Antibody substitutions against a DUF302 domain-containing protein

How does an antibody hold a surface where greasy and charged side chains sit side by side? That is the problem posed by this largely helical site on a DUF302 domain-containing protein from Reichenbachiella. Its tyrosines and valine offer nonpolar surface, while its aspartates and arginines give up water reluctantly unless they find another partner.

The target sequence is: MSTHRSVGQDPTIYVSPHNIDQTLSNVYVGIDRNSHKYINTLYYQADSTGIGEFVGSVYVVEFSMDHIEDLVSCEPTVAFDLPLKIMIWEEQGDVYLSYVNPFVFKRRYFIKGCDELLDQVNKAMIRIVNDAIRTN

The starting antibody Fv is: VH: EVQLVQSGAEVKKPGESLKISCKGSGYDFNTHWIAWVRQMPGKGLEWMGMILFLDNIARYSPSFQGQVTISADKSITTAYLQWSSLKASDTAMYYCARGRGILNLELGYWGQGTLVTVSS VL: DIVMTQTPLSSPVTLGQPASISCRSSQSLVYNNGDSLLSWLQQRPGQPPRLLIYKASDRFSGVPDRFSGSGAGTDFTLKISRVEAEDVGVYYCMQDLEPPLTFGGGTKVEIK

Predicted structure:
């Protein structure tokens, strides 16, 4: 049994009440509802022949939001973490979503200023994830 | 120009199988939802389900779950609706519809419809 | 499932006069960004449906400005400022806040 990931670690992790297919579809709908731009979905598969214990599928959905280039103007090295990403995977029957909290970008790249844009990015990620995991 | 062209009318008997098609053109098929909508004779519209080619995942209305199969073929930009065993109550007009934009659920573009008649 | 209720069921209108159609949802259609996720569709006799209005009030491309949508939350209205012969048909509201997507029962607009 995999250990539960610790609260407060990077990245932020949410539990989905839906299966992985439904969760992925919900993320796509959320990107559209918030008028963000879908870019690509990366797929990774770890099978039982791997050197680690994780077995399963991992999806990384890449998207952009309006004015994201302003973040680059604050600190060009943040582009290493762009486009914005939401990761979805299944572990022992539970489905998870995760993203890198944009406040981590501030710390990681020593960003000075741009607090309002970083907050907008965080709100965008939260809105997509909250919409994806809703039960009603 | 966005176009959705559906297969022609069908006359079938109860118990027969059927697969109808919706071919899209004029847009990137992978990034748009295709929905199937039923309209029984003289009745309103019913959303049956939808599919997104990007993940190839079909989602169904609870009223249609297990009664139809929604699928797609990326190579010919075509979505399908199929029955393994038709009933007389399946007699209806069937529309495919595409979302207004990328990943969008607002049904902005519609096919011409496929009339399915099921009678003994 | 979100239930959509339309009134009236039939709206006979004199040519050139306004028509008003109401739609009520069983729960709020407001998304967390403030948008109401309500669309209006038109189905002319013998034709497929056609999108008129999305997000309660935004006119789709190619839709004449005599069509307008208003309302938010649970109560919505479609207005036709001056009904023309080509406006005859059945109008449906639709919600896309959450699947299954659901439609109102339809309102028939006809010239008397």
């Amino acid at each position: 049994m995999s250990t539960h990931r610790s609260v407060g670690q990077d990245p932020t992790i949410y539990v989905s009440p839906h299966n992985i297919d439904q969760t992925l579809s919900n993320v796509y709908v959320g990107i559209d509802r918030n008028s963000h731009k879908y870019i690509n979905t990366l797929y990774y598969q770890a099978d039982s022949t791997g050197i680690g214990e994780f077995v399963g599928s991992v999806y990384v959905v890449e998207f952009s939001m309006d004015h994201i280039e302003d973040l680059v103007s604050c600190e060009p090295t943040v582009a290493f973490d762009l486009p914005l990403k939401i990761m979805i995977w299944e572990e022992q029957g539970d489905v998870y979503l995760s993203y890198v909290n944009p406040f981590v970008f501030k710390r990681r790249y020593f960003i000075k200023g741009c607090d309002e844009l970083l907050d907008q990015v965080n709100k965008a990620m939260i809105r997509i994830v909250n919409d994806a995991i809703r039960t009603n | 120009e966005v176009q959705l062209v559906q297969s022609g009318a069908e006359v079938k008997k109860p118990g027969e199988s059927l697969k109808i098609s919706c071919k899209g053109s004029g847009y990137d098929f992978n990034t748009h939802w295709i929905a199937w909508v039923r309209q029984m004779p003289g009745k309103g519209l019913e959303w049956m389900g939808m599919i997104l080619f990007l993940d190839n995942i079909a989602r169904y209305s609870p009223s249609f779950q297990g009664q139809v199969t929604i699928s797609a073929d990326k190579s010919i930009t075509t979505a399908y609706l199929q029955w393994s065993s038709l009933k007389a109550s399946d007699t209806a007009m069937y529309y495919c519809a595409r979302g207004r934009g990328i990943l969008n659920l607002e049904l902005g573009y519609w096919g011409q419809g496929t009339l399915v008649t099921v009678s003994s | 499932d979100i239930v959509m209720t339309q009134t009236p069921l039939s709206s006979p209108v004199t040519l050139g006069q306004p028509a008003s159609i109401s739609c009520r949802s069983s729960q709020s259609l407001v998304y967390n960004n403030g948008d109401s996720l309500l669309s209006w569709l038109q189905q002319r006799p013998g034709q497929p449906p056609r999108l008129l209005i999305y997000k309660a009030s935004d006119r789709f491309s190619g839709v004449p400005d005599r069509f307008s949508g208003s309302g938010a939350g649970t109560d919505f209205t479609l207005k036709i400022s001056r009904v023309e012969a080509e406006d005859v048909g059945v109008y449906y509201c639709m919600q896309d806040l959450e699947p299954p997507l659901t439609f109102g029962g339809g309102t028939k607009v006809e010239i008397k």

All structures and effects here come from computation on the modelled interface, and none from experiment. Numbering is sequential along each chain, and antibody residues are marked heavy or light.

At the start, the heavy chain covers the target from D21 to D32, along with Y38, and the light chain meets target R33, N34, R127 and D131. We compare each trial with the reference, the best design up to that point.

Trial 1. We begin in CDR-L1 with light Y31H. The tyrosine rests against target R33, N34 and D131, and hydrogen-bonds to the latter two. Predicted affinity is lower, so the start remains the reference. The variant cannot be placed reliably on the target, which leaves its contacts unknown. Histidine may be too small to supply both the tyrosine's surface and its reach.

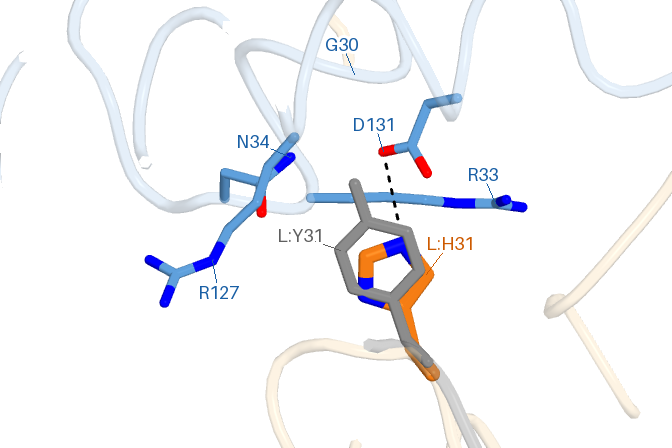
Light Y31H, with the old side chain in gray, the new one in orange, and target G30, R33, N34, R127 and D131 in blue. Dashes in these pictures mark polar contacts in a single prediction; the description keeps to bonds found in a majority of the models.

Trial 2. Heavy N104S replaces a CDR-H3 asparagine that lies against target D32 and hydrogen-bonds to it. The predicted effect is positive, and this becomes the reference. Serine keeps the bond without the packing, although heavy E106 now sits near the like-charged D32. A compact donor probably satisfies this aspartate with less crowding.

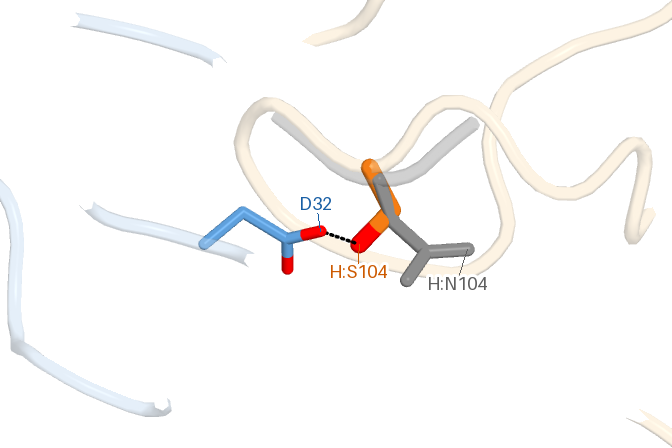
Heavy N104S beside target D32.

Trial 3. Heavy L52M/L103V changes a CDR-H2 leucine that touches target Y28 and a CDR-H3 leucine that touches both Y28 and Y38. The variant is expected to be a much weaker binder, and we keep neither substitution. There is no dependable model of its complex. A flexible methionine or a short valine could cover the rings less well, but we cannot separate their effects.

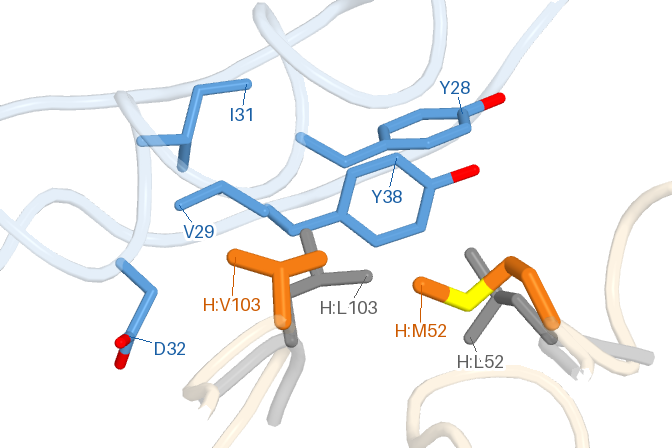
Heavy L52M/L103V laid onto the earlier design's pose, with target Y28, V29, I31, D32 and Y38.

Trial 4. Back in CDR-L1, light L37Y replaces a leucine lying against target R33. Predicted affinity is higher, and the substitution is carried forward. Tyrosine contacts the same arginine, while heavy W33 gains contact with target Y28 and light Y31 loses its hydrogen bond to target N34. An aromatic face plausibly suits the flat, positive end of arginine better than leucine does.

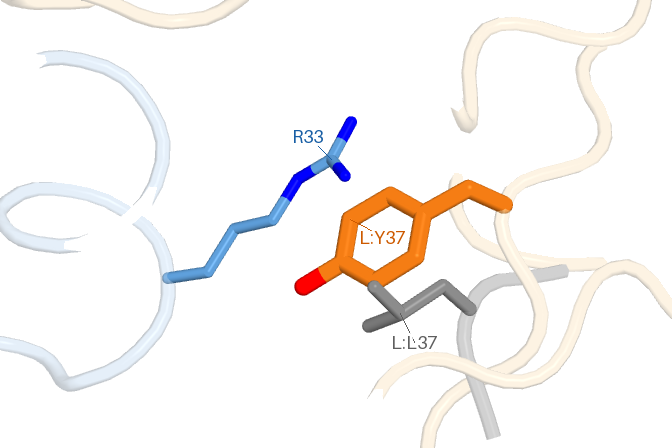
Light L37Y beside target R33.

Trial 5. Heavy S104G removes the side chain that hydrogen-bonds to target D32. The predicted effect is strongly negative, so serine stays. Glycine only grazes the aspartate, and the bond is gone. This suggests that small size helps only while a donor remains, though glycine may also loosen the loop.

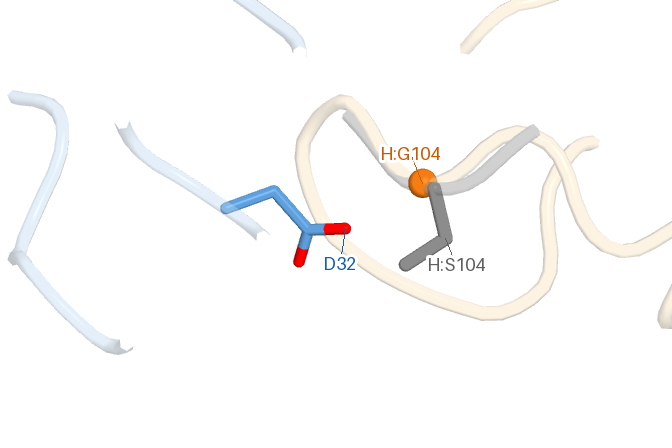
Heavy S104G beside target D32.

Trial 6. Now we change both chains, with heavy S104R/light Y31F. The serine bonds to target D32, and the tyrosine touches target R33 and D131, hydrogen-bonding to D131. Predicted affinity is far lower, and the reference stands. Arginine lies against D32 and forms a salt bridge, while phenylalanine keeps the ring contacts but loses the hydrogen bond. The cost could lie in arginine's bulk, the missing hydroxyl, or both. Notice that a new salt bridge guarantees no overall gain.

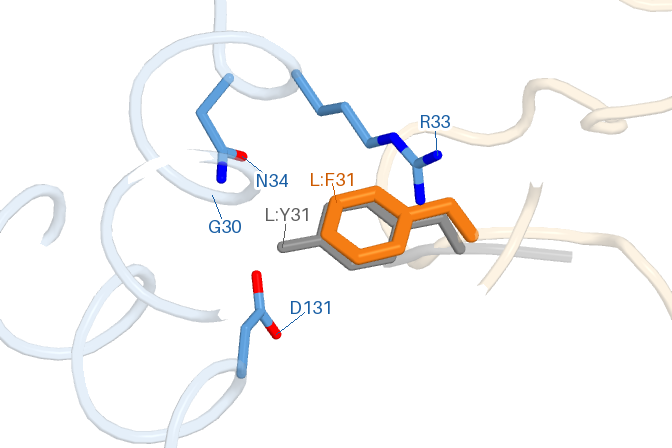
Light Y31F among target G30, R33, N34 and D131.

Trial 7. Light Y31Q, on its own, replaces that same tyrosine against target R33 and D131. We expect a weaker binder, and tyrosine is retained. Glutamine still touches R33 and hydrogen-bonds to D131, but no longer packs against the aspartate. The bond alone seems insufficient, which points to a role for the large ring.

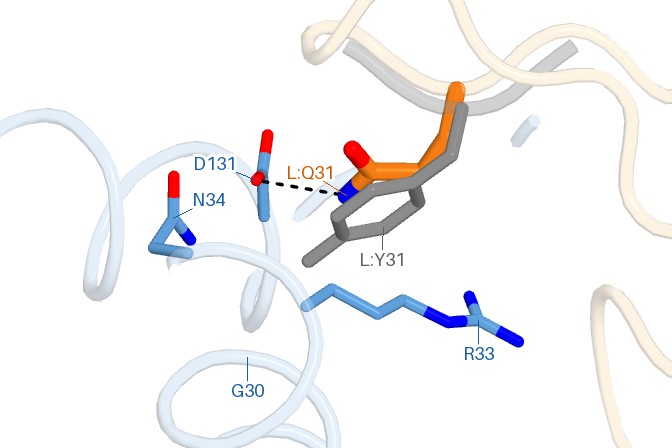
Light Y31Q among target G30, R33, N34 and D131.

Trial 8. In CDR-H3, heavy L105E replaces the leucine covering target V29. Here predicted affinity is much lower, and we keep leucine. Glutamate still reaches V29, but heavy W33 loses target Y28, and light N32 loses a backbone hydrogen bond to target R127. The likely penalty is taking a carboxylate out of water beside a valine that cannot compensate it.

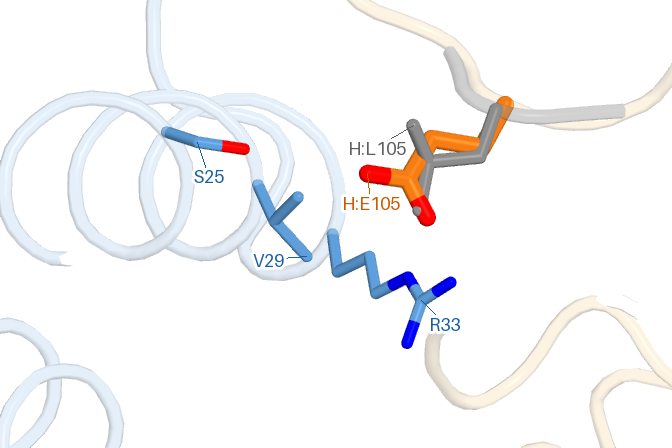
Heavy L105E with target S25, V29 and R33.

Trial 9. Light N32Y alters a CDR-L1 asparagine that, in the reference, touches and hydrogen-bonds to target R127 and D131. The predicted effect is about neutral, so the reference is unchanged. Tyrosine lies against target D131 and R134 and bonds to N136. Apparently the new contacts roughly repay the lost ones.

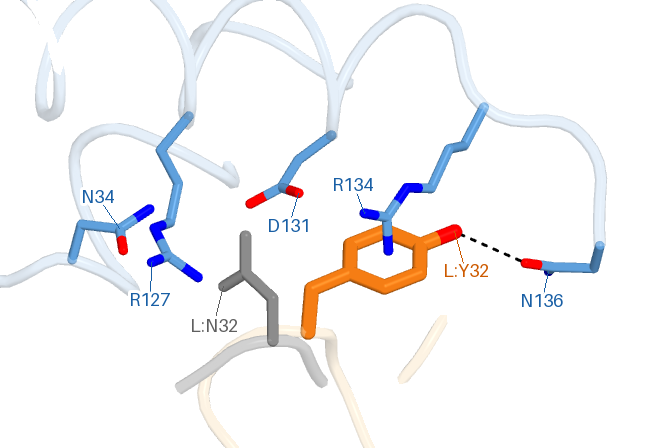
Light N32Y with target N34, R127, D131, R134 and N136.

Trial 10. Heavy A58T changes a CDR-H2 alanine that just brushes target D21. This variant is expected to be a stronger binder and becomes the reference. Threonine is equally marginal in its contact with D21, but its neighbours do more: heavy D55 meets target Y28 and Y59, and heavy I57 meets target L24. Heavy W33, meanwhile, loses Y28. The benefit may be indirect, with the branched side chain adjusting how the loop sits.

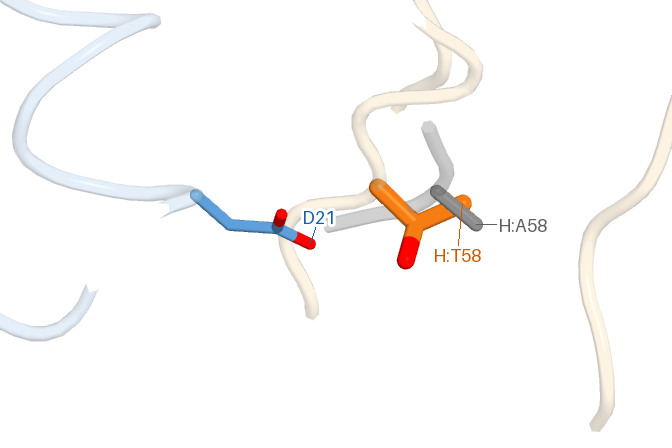
Heavy A58T near target D21.

Trial 11. Next door, heavy I57Q replaces an isoleucine nestled against target D21, L24 and Y28. The predicted effect is large and negative, so isoleucine stays. Glutamine retains D21 and L24 but loses Y28. A polar amide is probably a poor match for the nonpolar surface formed by the leucine and the tyrosine ring.

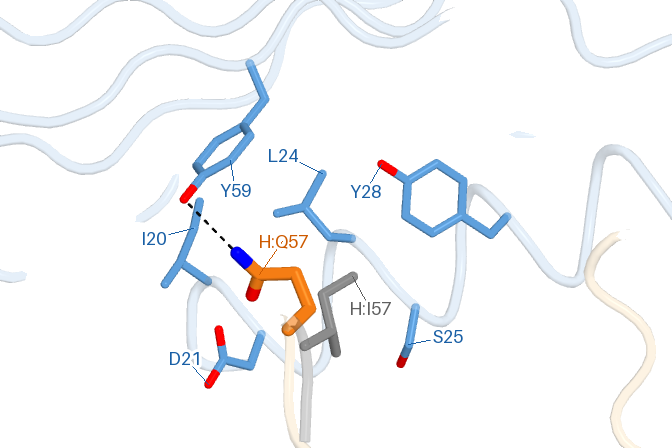
Heavy I57Q with target I20, D21, L24, S25, Y28 and Y59.

Trial 12. Light N33Q lengthens a CDR-L1 side chain that hydrogen-bonds to the backbone of target R33. Predicted affinity is lower, and asparagine is kept. Glutamine finds no lasting contact, although hydrogen bonds appear from heavy T58 to target D21 and from light Y31 to target N34. Since the amide is the same, the added length probably spoils its alignment with the backbone.

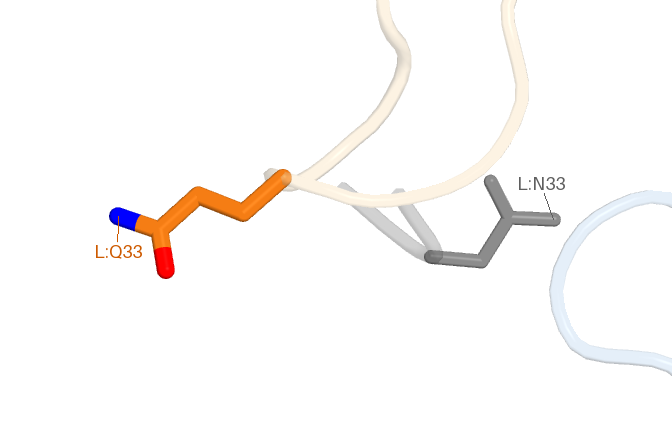
Light N33Q, with the old binder laid onto the new pose and no target residue near enough to be drawn.

Trial 13. Heavy N56F/L103F changes a CDR-H2 asparagine with no consistent target contact and the CDR-H3 leucine against target Y28 and Y38. The predicted effect is positive, and both substitutions enter the reference. Heavy F56 likewise has no settled partner, while heavy F103 touches both tyrosines. Elsewhere, heavy D55 loses target Y59, and heavy E106 is no longer close to target D32. Aromatic packing and reduced repulsion are plausible reasons, but neither substitution is tested alone.

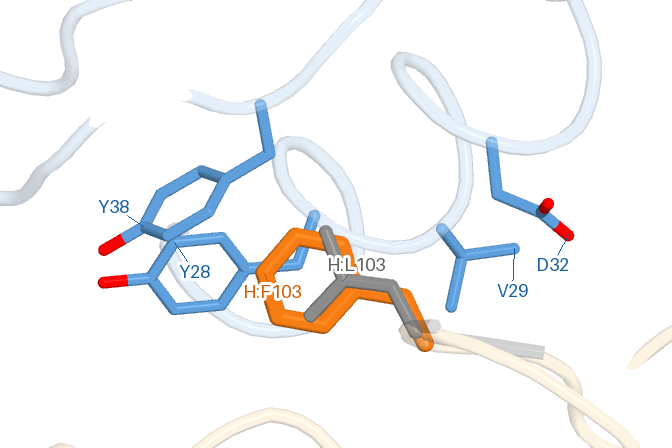
Heavy L103F with target Y28, V29, D32 and Y38.

Trial 14. In CDR-L3, light L97V changes a residue whose backbone hydrogen-bonds to target R33. Predicted affinity is essentially unchanged, and leucine stays. Valine makes the same bond, and light N32 gains contact with target D131. The tolerance makes sense for an interaction made by the main chain.

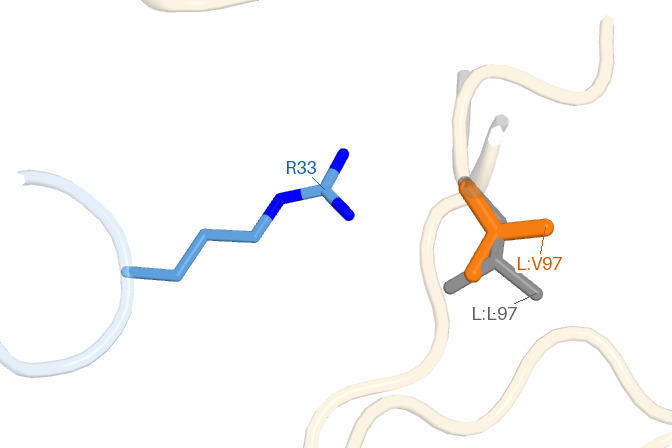
Light L97V beside target R33.

The best design overall comes from trial 13 and carries heavy N56F/A58T/L103F/N104S with light L37Y. Its interface is modelled with confidence, and it is expected to be a much stronger binder than the start.

Its sequence is: VH: EVQLVQSGAEVKKPGESLKISCKGSGYDFNTHWIAWVRQMPGKGLEWMGMILFLDFITRYSPSFQGQVTISADKSITTAYLQWSSLKASDTAMYYCARGRGIFSLELGYWGQGTLVTVSS VL: DIVMTQTPLSSPVTLGQPASISCRSSQSLVYNNGDSYLSWLQQRPGQPPRLLIYKASDRFSGVPDRFSGSGAGTDFTLKISRVEAEDVGVYYCMQDLEPPLTFGGGTKVEIK

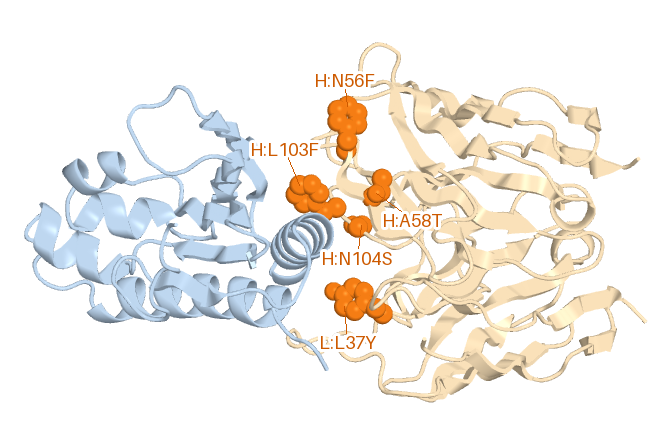
The whole final complex, with the target in pale blue, the binder in pale orange, and side chains that differ from the start as orange spheres.

So what does this target want? On the heavy chain, the predictions favor nonpolar cover for target L24, Y28, V29 and Y38. Heavy I57 and L105 are the clearest cases, joined by heavy L52, L54 and F103, the last favored in combination with heavy F56. For target D32 they favor a small hydrogen-bond donor, heavy S104, and at the edge they prefer heavy T58 to alanine.

On the light chain, the predictions favor surrounding target R33: an aromatic ring at light 37, a short amide at light 33, and a tyrosine at light 31 that also bonds to target D131. Light D96 and L97 contribute through their backbones, and there is room for valine at light 97 or tyrosine at light 32.

They argue against polar or charged replacements at heavy 57 and 105, glycine at heavy 104, smaller polar residues at light 31, and a longer amide at light 33. Heavy L52M/L103V and heavy S104R/light Y31F are disfavored as pairs.